Student: Which surface does the binder cover? The target is an IS200-like transposase domain protein from Spirochaetes bacterium GWB1_48_6.

Target: MRKPRKLLEDARYHVTARTVHKRLLIENPEVKEMFLEVLERAKSKFTFKIDNFVLMNNHFHLIIQPGKSTSLSTIMKWILQTFAIRYNKANKLWGHFWGGRFFSSIIPNFKEYLRIFVYIDQNPVVVNLVKKAEDWLWGALSFRRRGCKKIIDDDMPWLQLCFPRHKQLLLT

Starting minibinder: MSVIERYAGALVKAPTDEELKAEIDAYAEYLINNPDLSMEEKREAMQKYLILVAEGLDEEKRRNQ

Modelled complex:
Amino acid sequence: MRKPRKLLEDARYHVTARTVHKRLLIENPEVKEMFLEVLERAKSKFTFKIDNFVLMNNHFHLIIQPGKSTSLSTIMKWILQTFAIRYNKANKLWGHFWGGRFFSSIIPNFKEYLRIFVYIDQNPVVVNLVKKAEDWLWGALSFRRRGCKKIIDDDMPWLQLCFPRHKQLLLT
Amino acid sequence: MSVIERYAGALVKAPTDEELKAEIDAYAEYLINNPDLSMEEKREAMQKYLILVAEGLDEEKRRNQ
Repeated sequence: MRKPRKLLEDARYHVTARTVHKRLLIENPEVKEMFLEVLERAKSKFTFKIDNFVLMNNHFHLIIQPGKSTSLSTIMKWILQTFAIRYNKANKLWGHFWGGRFFSSIIPNFKEYLRIFVYIDQNPVVVNLVKKAEDWLWGALSFRRRGCKKIIDDDMPWLQLCFPRHKQLLLT
Repeated sequence: MSVIERYAGALVKAPTDEELKAEIDAYAEYLINNPDLSMEEKREAMQKYLILVAEGLDEEKRRNQ
């Protein structure tokens, strides 16, 4: 029987990974769609929630909550490997797509959760890819504004439990 | 301990998690109940407010290192 850690079952992680040498390998919209399709497949394969995400041109950010039966490492390794294989096959390439392992940190409290949540939403604005965060199509903010339910979970328990009054301003 | 007070003076103590939650909830309630704002204006105001809060949280974290 698997020994689930209690913190993993209730814990949220900030996860990031970058391409080899920080190259802009995820710039093409078709490559971004390929990555999002892999995320959708992962949600069918494993039990976890995604509270927030943004897909940039050479890296991504997630706030992810693994389910009881599946470790964060298992989920993320599958995603990164599956995407790299698809990318290389589609482009007739070989070698490493990702620069190394993913980085993760547990989100220890409300202040850190809020800080990281806003950081993820605003990343495309901060790096001058768009003027308004909702105009970046490859992130949870845009998905929520468009009513897209794929990948992200409507249930953001931390925010909903802490801010029942303002959830309508954050979710739509 | 408002966001404005945090940015206006170095003497204001950082809020606790509970104080910050209460302040955010109070601002959201003010926006929801404001008849002069469209829903889109309320969302934009809340987004701008949370950006300022997050900037304050970044400064708080840097000061505590």

Tutor: A largely helical patch of the target, where hydrophobic F110, L114, V118 and F163 lie alongside charged K111, E112, R115 and R145. The binder covers it mainly with its second and third helices. Numbers above 100 always mean target residues, and every mutation is in the binder. All the structures and outcomes we discuss come from a model, so they are plausible predictions that no experiment has checked.

Student: With the starting design as our baseline, what does I24S+I51F do?

Tutor: It ranks worse. In helix 2, I24 packs against the target's F110 and F163, while the smaller, polar serine keeps only F110. In helix 3, F51 meets Q122 just as isoleucine does. The binder also shifts position. Lost hydrophobic cover may be the cost, but either mutation could be responsible.

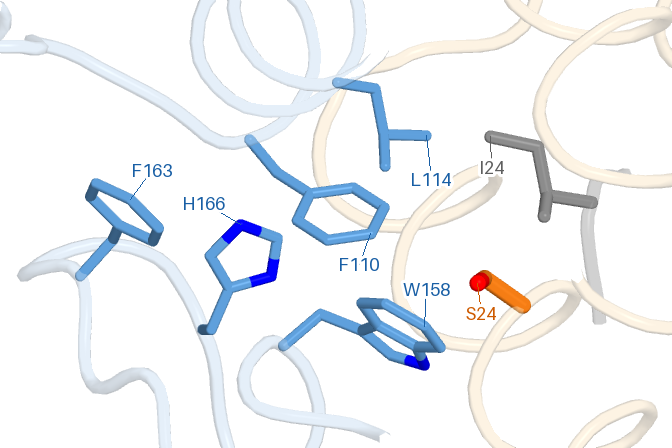
I24S near the target's F110, L114 and F163, with the old side chain gray, the new one orange and target residues blue. Each close-up shows one of several predicted models, with close polar atoms joined by dashes; only those that persist from model to model count as bonds in the text.

Student: What about D17W, in helix 2?

Tutor: That mutant is far less likely to bind, by the model. D17 rests against K111, whereas with tryptophan the binder has no reliable placement. A small acid probably suits that lysine better than a bulky, uncharged ring does.

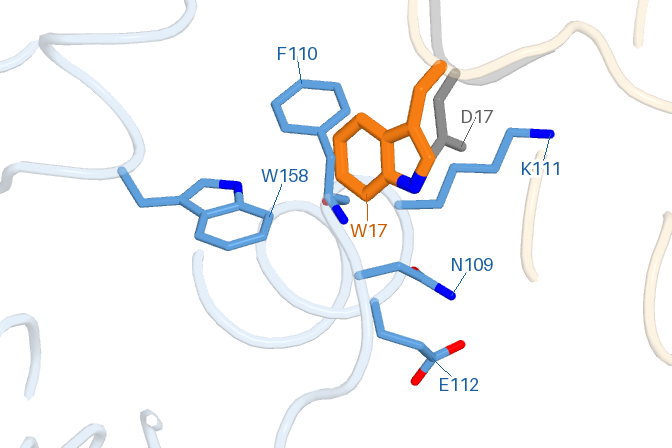
D17W laid onto the earlier pose, beside the target's N109, F110 and K111.

Student: And K42N+E60D, both in helix 3?

Tutor: It underperforms badly in silico. In the baseline, K42 only grazes L169 and E60 forms a salt bridge with K111, but the mutant cannot be positioned with confidence. Aspartate keeps the charge and may lack the reach, though the asparagine could matter just as much.

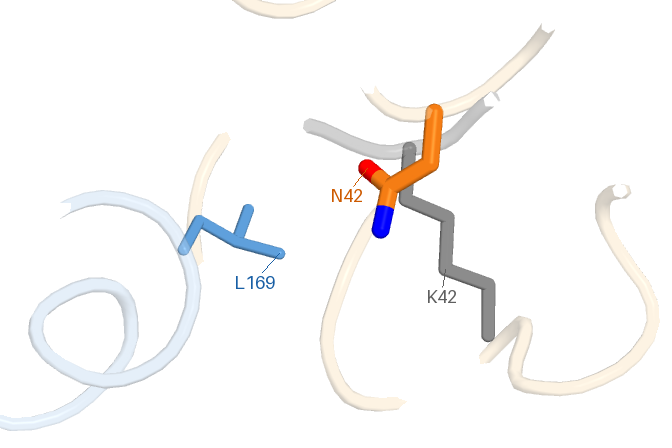
K42N laid onto the earlier pose, with the target's L169.

Student: How does K21Y+I51T fare?

Tutor: It ranks far worse. K21 lies against F110 and F163, but the tyrosine ends up at the target's P4 instead. The shorter T51 just brushes V118 and Q122, where isoleucine packs on Q122. Both positions give up their original packing, so I cannot divide the blame.

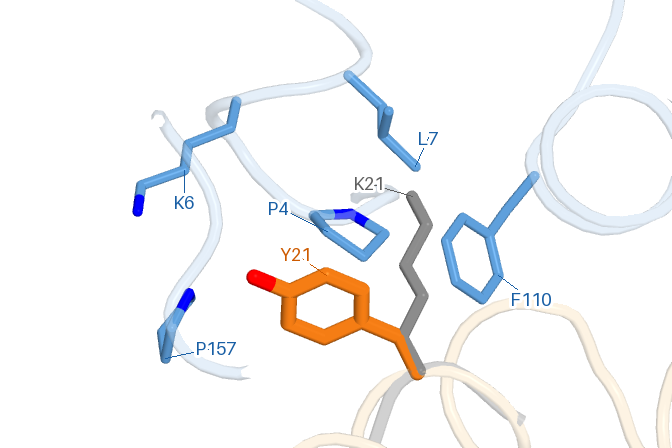
K21Y with the old binder laid onto the new pose, showing the target's P4, F110 and P157.

Student: Suppose we make R43Q+A45E in helix 3.

Tutor: That gives a better predicted binder, and it becomes the baseline. R43 hydrogen-bonds to T172, whereas Q43 packs against R145 and makes a backbone hydrogen bond with it. Position 45 has no lasting target contact either way. Nearby, M46 gains L161, while E40 loses its salt bridge to R145. A neutral amide may sit more comfortably beside R145 than another arginine, but this pair alone cannot establish that.

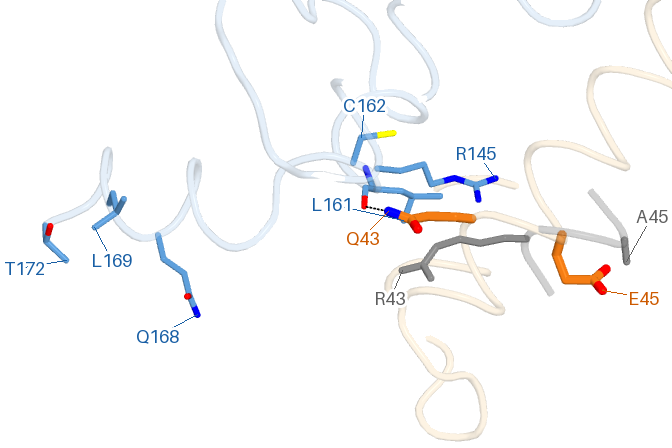
R43Q+A45E, with the target's R145, L161 and T172.

Student: On that baseline, what happens with Q47W+L57E?

Tutor: The model rates it far less likely to bind and finds no convincing arrangement. Both residues are in helix 3, where Q47 hydrogen-bonds to R145 and L57 packs against K111, L114 and R115. Tryptophan cannot accept hydrogen bonds as glutamine does, and glutamate puts charge beside a leucine, so either could hurt.

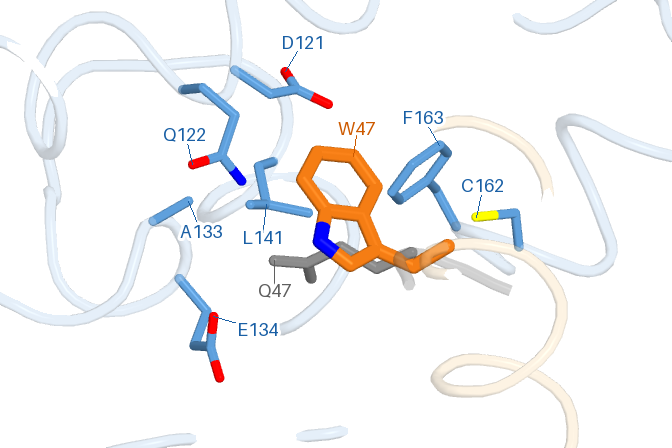
Q47W among the target's D121, Q122, E134 and L141.

Student: What about D25G+K42L?

Tutor: It ranks about level, so the baseline stays. In helix 2, D25 packs against P157, while glycine only skims L159, C162 and F163. L42 drops the contact lysine now has with L161, and M46 loses L161 too. A neutral total could conceal opposing effects.

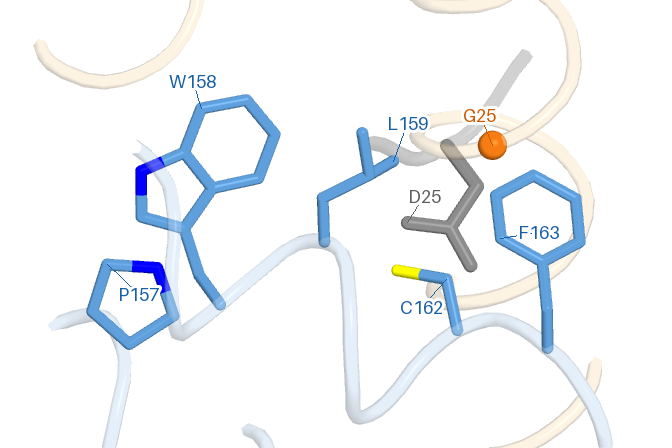
D25G near the target's P157, L159, C162 and F163.

Student: And K61W, toward the end of helix 3?

Tutor: We expect a weaker binder. K61 forms a salt bridge with E112, although it also sits near the like charge of R115. Tryptophan makes no lasting contact, which suggests the bridge is worth more than relief from that repulsion.

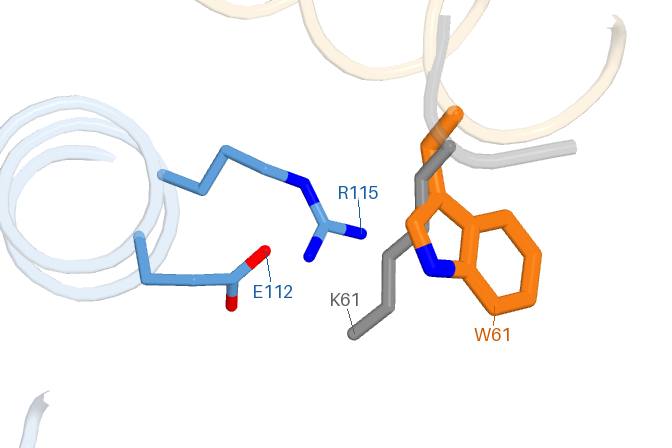
K61W, with the target's E112 and R115.

Student: How does Q47Y do?

Tutor: It underperforms in silico. Tyrosine trades the hydrogen bond to R145 for bonds to D121 and Q122, and packs against D121 and L141. Meanwhile, Q43 loses its packing on R145, I51 on Q122 and L57 on R115. The ring seems to make its contacts at its neighbors' expense.

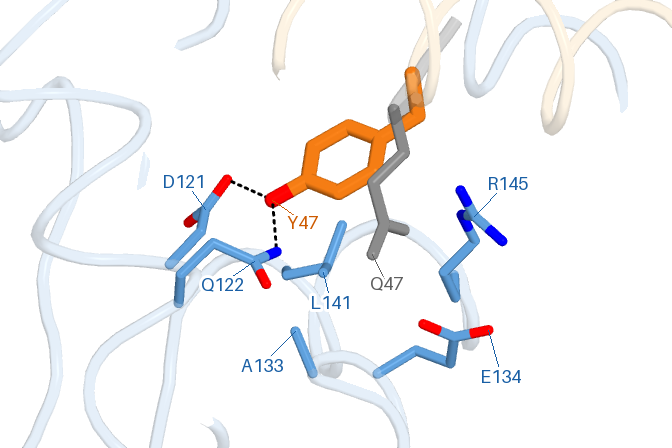
Q47Y among the target's D121, Q122, L141 and R145.

Student: What does L50S do, midway along helix 3?

Tutor: It makes a much poorer predicted binder. L50 packs against W158 in this baseline, while serine hardly reaches W158 or V118. A small hydroxyl side chain probably leaves this hydrophobic spot underfilled.

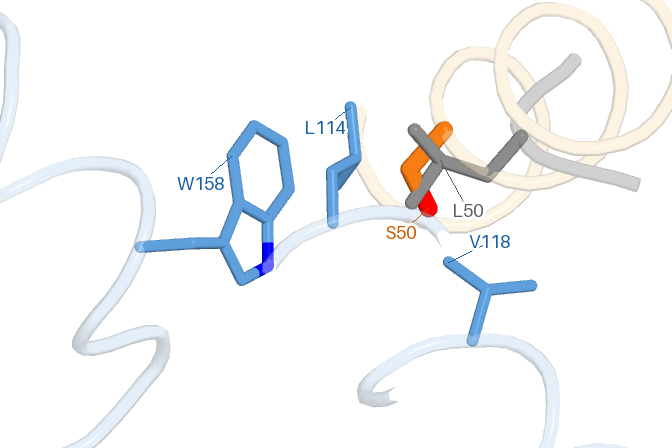
L50S near the target's L114, V118 and W158.

Student: And K42L by itself?

Tutor: It ranks far worse. The baseline has lysine against L161, but with leucine no dependable complex emerges. Since D25G+K42L comes out level, the glycine appears to offset the leucine. The contacts do not explain how, so I would be wary of drawing a simple rule.

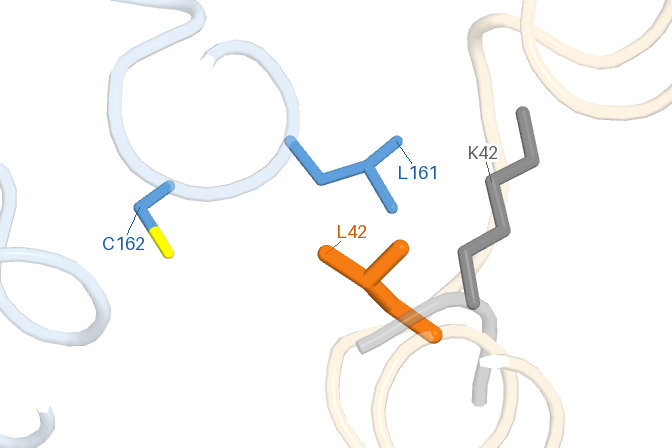
K42L laid onto the earlier pose, with the target's L161 and C162.

Student: What if position 50 takes an acid, as L50E?

Tutor: The predicted binding is far weaker. Leucine's contact with W158 gives way to a complex the model cannot settle on. Burying a carboxylate against an aromatic ring is usually costly, and together with L50S this points to a need for nonpolar bulk.

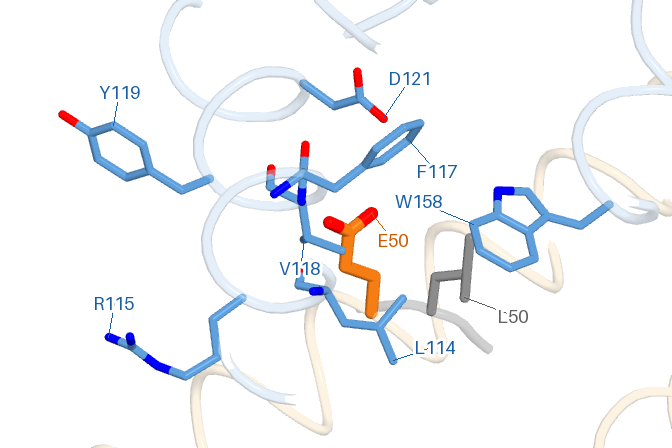
L50E laid onto the earlier pose, near the target's L114, V118 and W158.

Student: How about Q47W+V53I?

Tutor: It underperforms by a wide margin in silico. W47 packs against V118 and D121 instead of bonding to R145, and Q43 and I51 lose packing, as they do with tyrosine. In the same helix, I53 rests on L114, which valine only grazes. Tryptophan is never tested alone, but every mutant with a ring at 47 falls behind, which argues for glutamine.

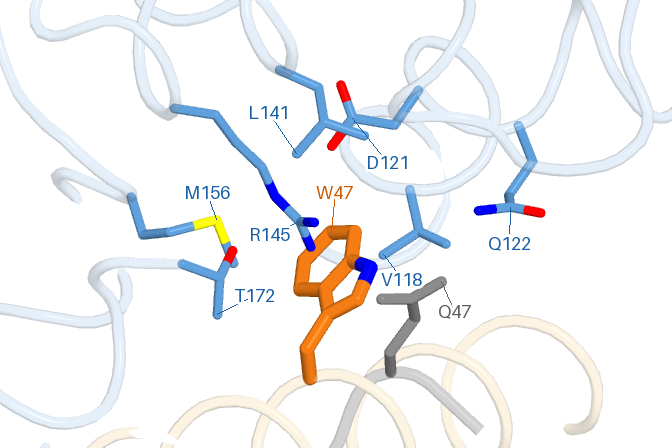
Q47W among the target's V118, D121, Q122 and R145.

Student: What does I32V do, in helix 2?

Tutor: It ranks better and is carried forward as the baseline. Valine keeps isoleucine's contact with L161, and A28 and E29 now reach that residue too, although M46 loses it. E40 also regains its salt bridge to R145. Removing one methyl group may let the helix settle closer.

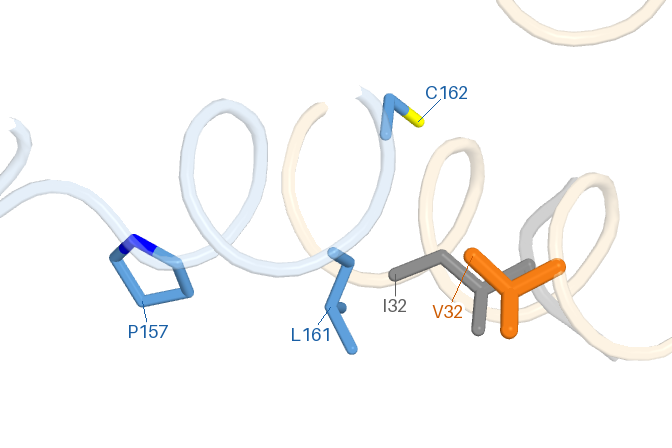
I32V beside the target's P157, L161 and C162.

Student: What if we restore the arginine with Q43R?

Tutor: By the model, that is less likely to bind. Both side chains pack against F163 and hydrogen-bond to the backbone of C162, but only glutamine also bonds to and packs against R145. M39 loses P164 as well, and Q47 loses L141. This isolates a benefit of Q43, plausibly because it avoids putting like charges together.

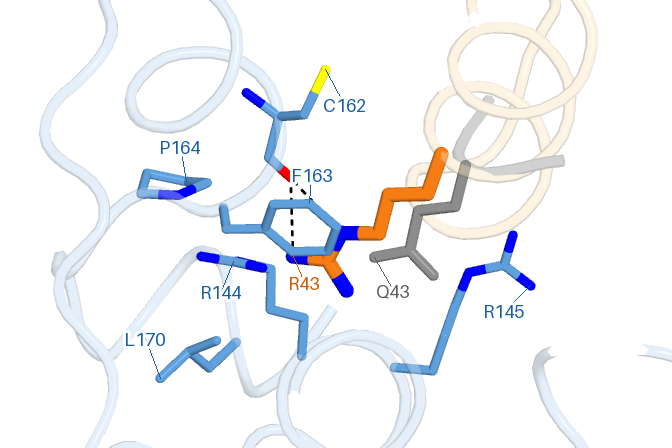
Q43R near the target's R145, C162, F163 and P164.

Student: And L20A, in helix 2?

Tutor: It outperforms the baseline in silico and replaces it. L20 touches F110 and L114, while alanine keeps only F110. However, L11 in helix 1 now packs against L114, and V12 and A14 make backbone hydrogen bonds with K111, replacing one from P15. The smaller side chain apparently makes room for helix 1 and the following loop to approach.

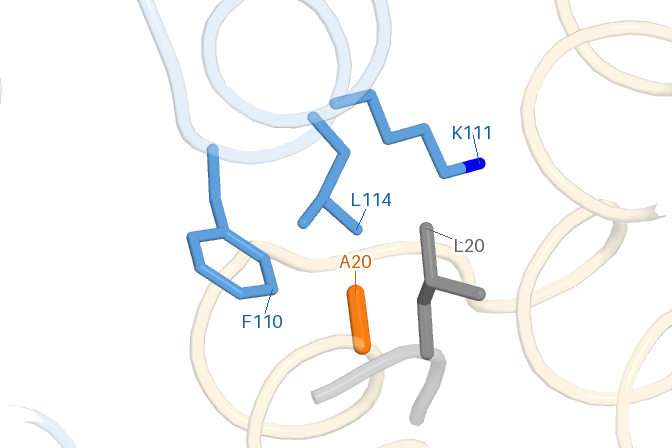
L20A beside the target's F110, K111 and L114.

Student: How does I24Y compare with that?

Tutor: It is a poorer predicted binder. I24 packs against F110 and W158, whereas tyrosine keeps F110 but swaps W158 for L161 and C162. The binder shifts, separating D25 from P157, A28 from W158 and V32 from L161. The ring is probably too large for the helix to stay seated.

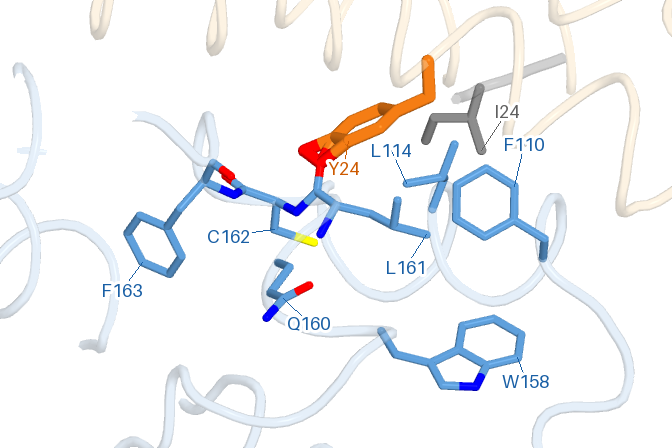
I24Y among the target's F110, W158, L161 and C162.

Student: What about V12I+A28V?

Tutor: This mutant ranks worse. I12 retains the backbone hydrogen bond with K111. In helix 2, V28 adds C162 to alanine's contacts with W158 and L161, but D25, V32 and M39 lose their packing. Extra bulk at 28 may push its neighbors away, though neither mutation is tested separately.

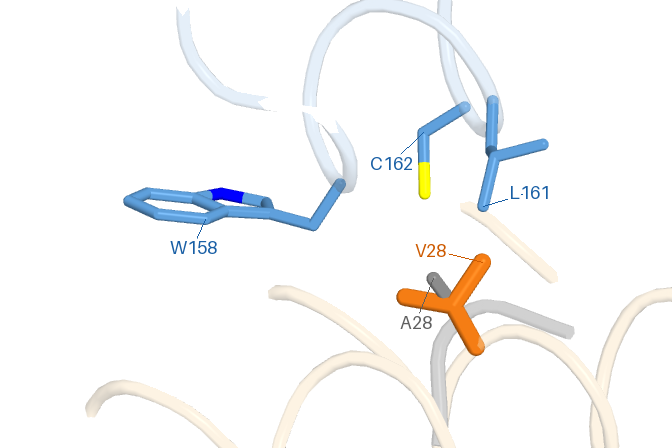
A28V beside the target's W158, L161 and C162.

Student: And K21Q+E29Q, both in helix 2?

Tutor: Predicted binding is essentially unchanged, and we keep the baseline. Q21 packs against F110 as lysine does, and position 29 only brushes L161 with either residue. D25 gains a hydrogen bond to the backbone of W158, with no evident payoff. These two charges seem dispensable, at least when removed together.

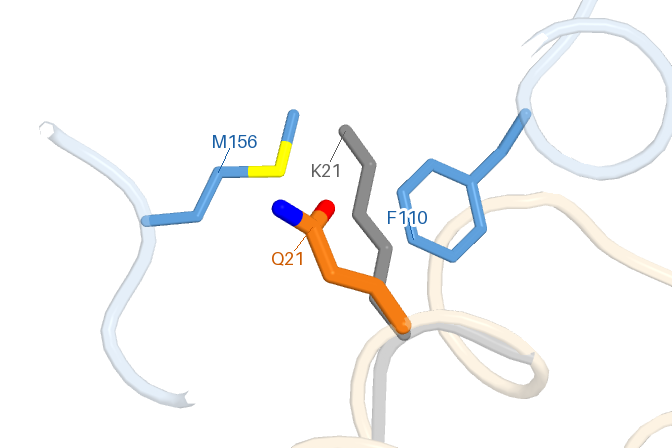
K21Q, with the target's F110 and M156.

Student: Which design comes out best overall?

Tutor: The one carrying L20A+I32V+R43Q+A45E. It ranks far better than the start, and the model is confident in its interface.

Final design: MSVIERYAGALVKAPTDEEAKAEIDAYAEYLVNNPDLSMEEKQEEMQKYLILVAEGLDEEKRRNQ

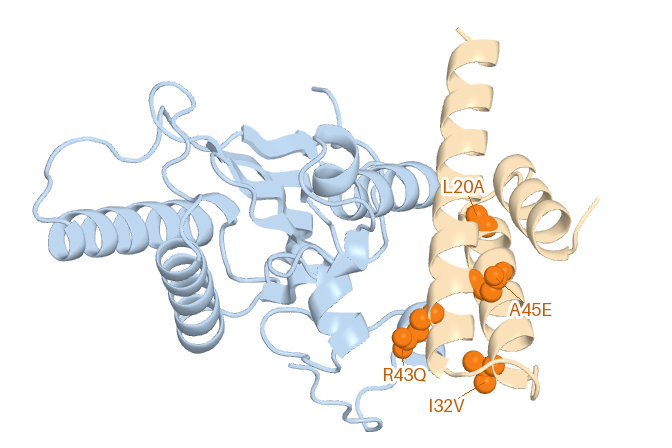
The whole final complex, with the target pale blue, the binder pale orange and side chains that differ from the start as orange spheres.

Student: So what does this target want from a binder?

Tutor: The predictions favor closely fitted nonpolar side chains on its hydrophobic patch: L50 on W158, I24 across F110 and W158, and L11 on L114. Helix 2 does best with compact residues, namely A20 at F110, V32 at L161 and probably A28 between W158 and L161.

Around R145, they favor neutral glutamines at 43 and 47, the latter also bonding to E134, with acidic E40 nearby. At the other charged patch, the best design pairs D58 with R115, E60 with K111 and K61 with E112, and keeps D17 beside N109 and F110. Of these, only positions 17 and 61 are tested alone.

The predictions discourage polar or charged residues at 50, arginine at 43, leucine alone at 42, and large aromatic rings at 17, 24, 47 and 61. In this model, a side chain that lets its neighbors reach the target often does better than a larger one that adds contacts of its own.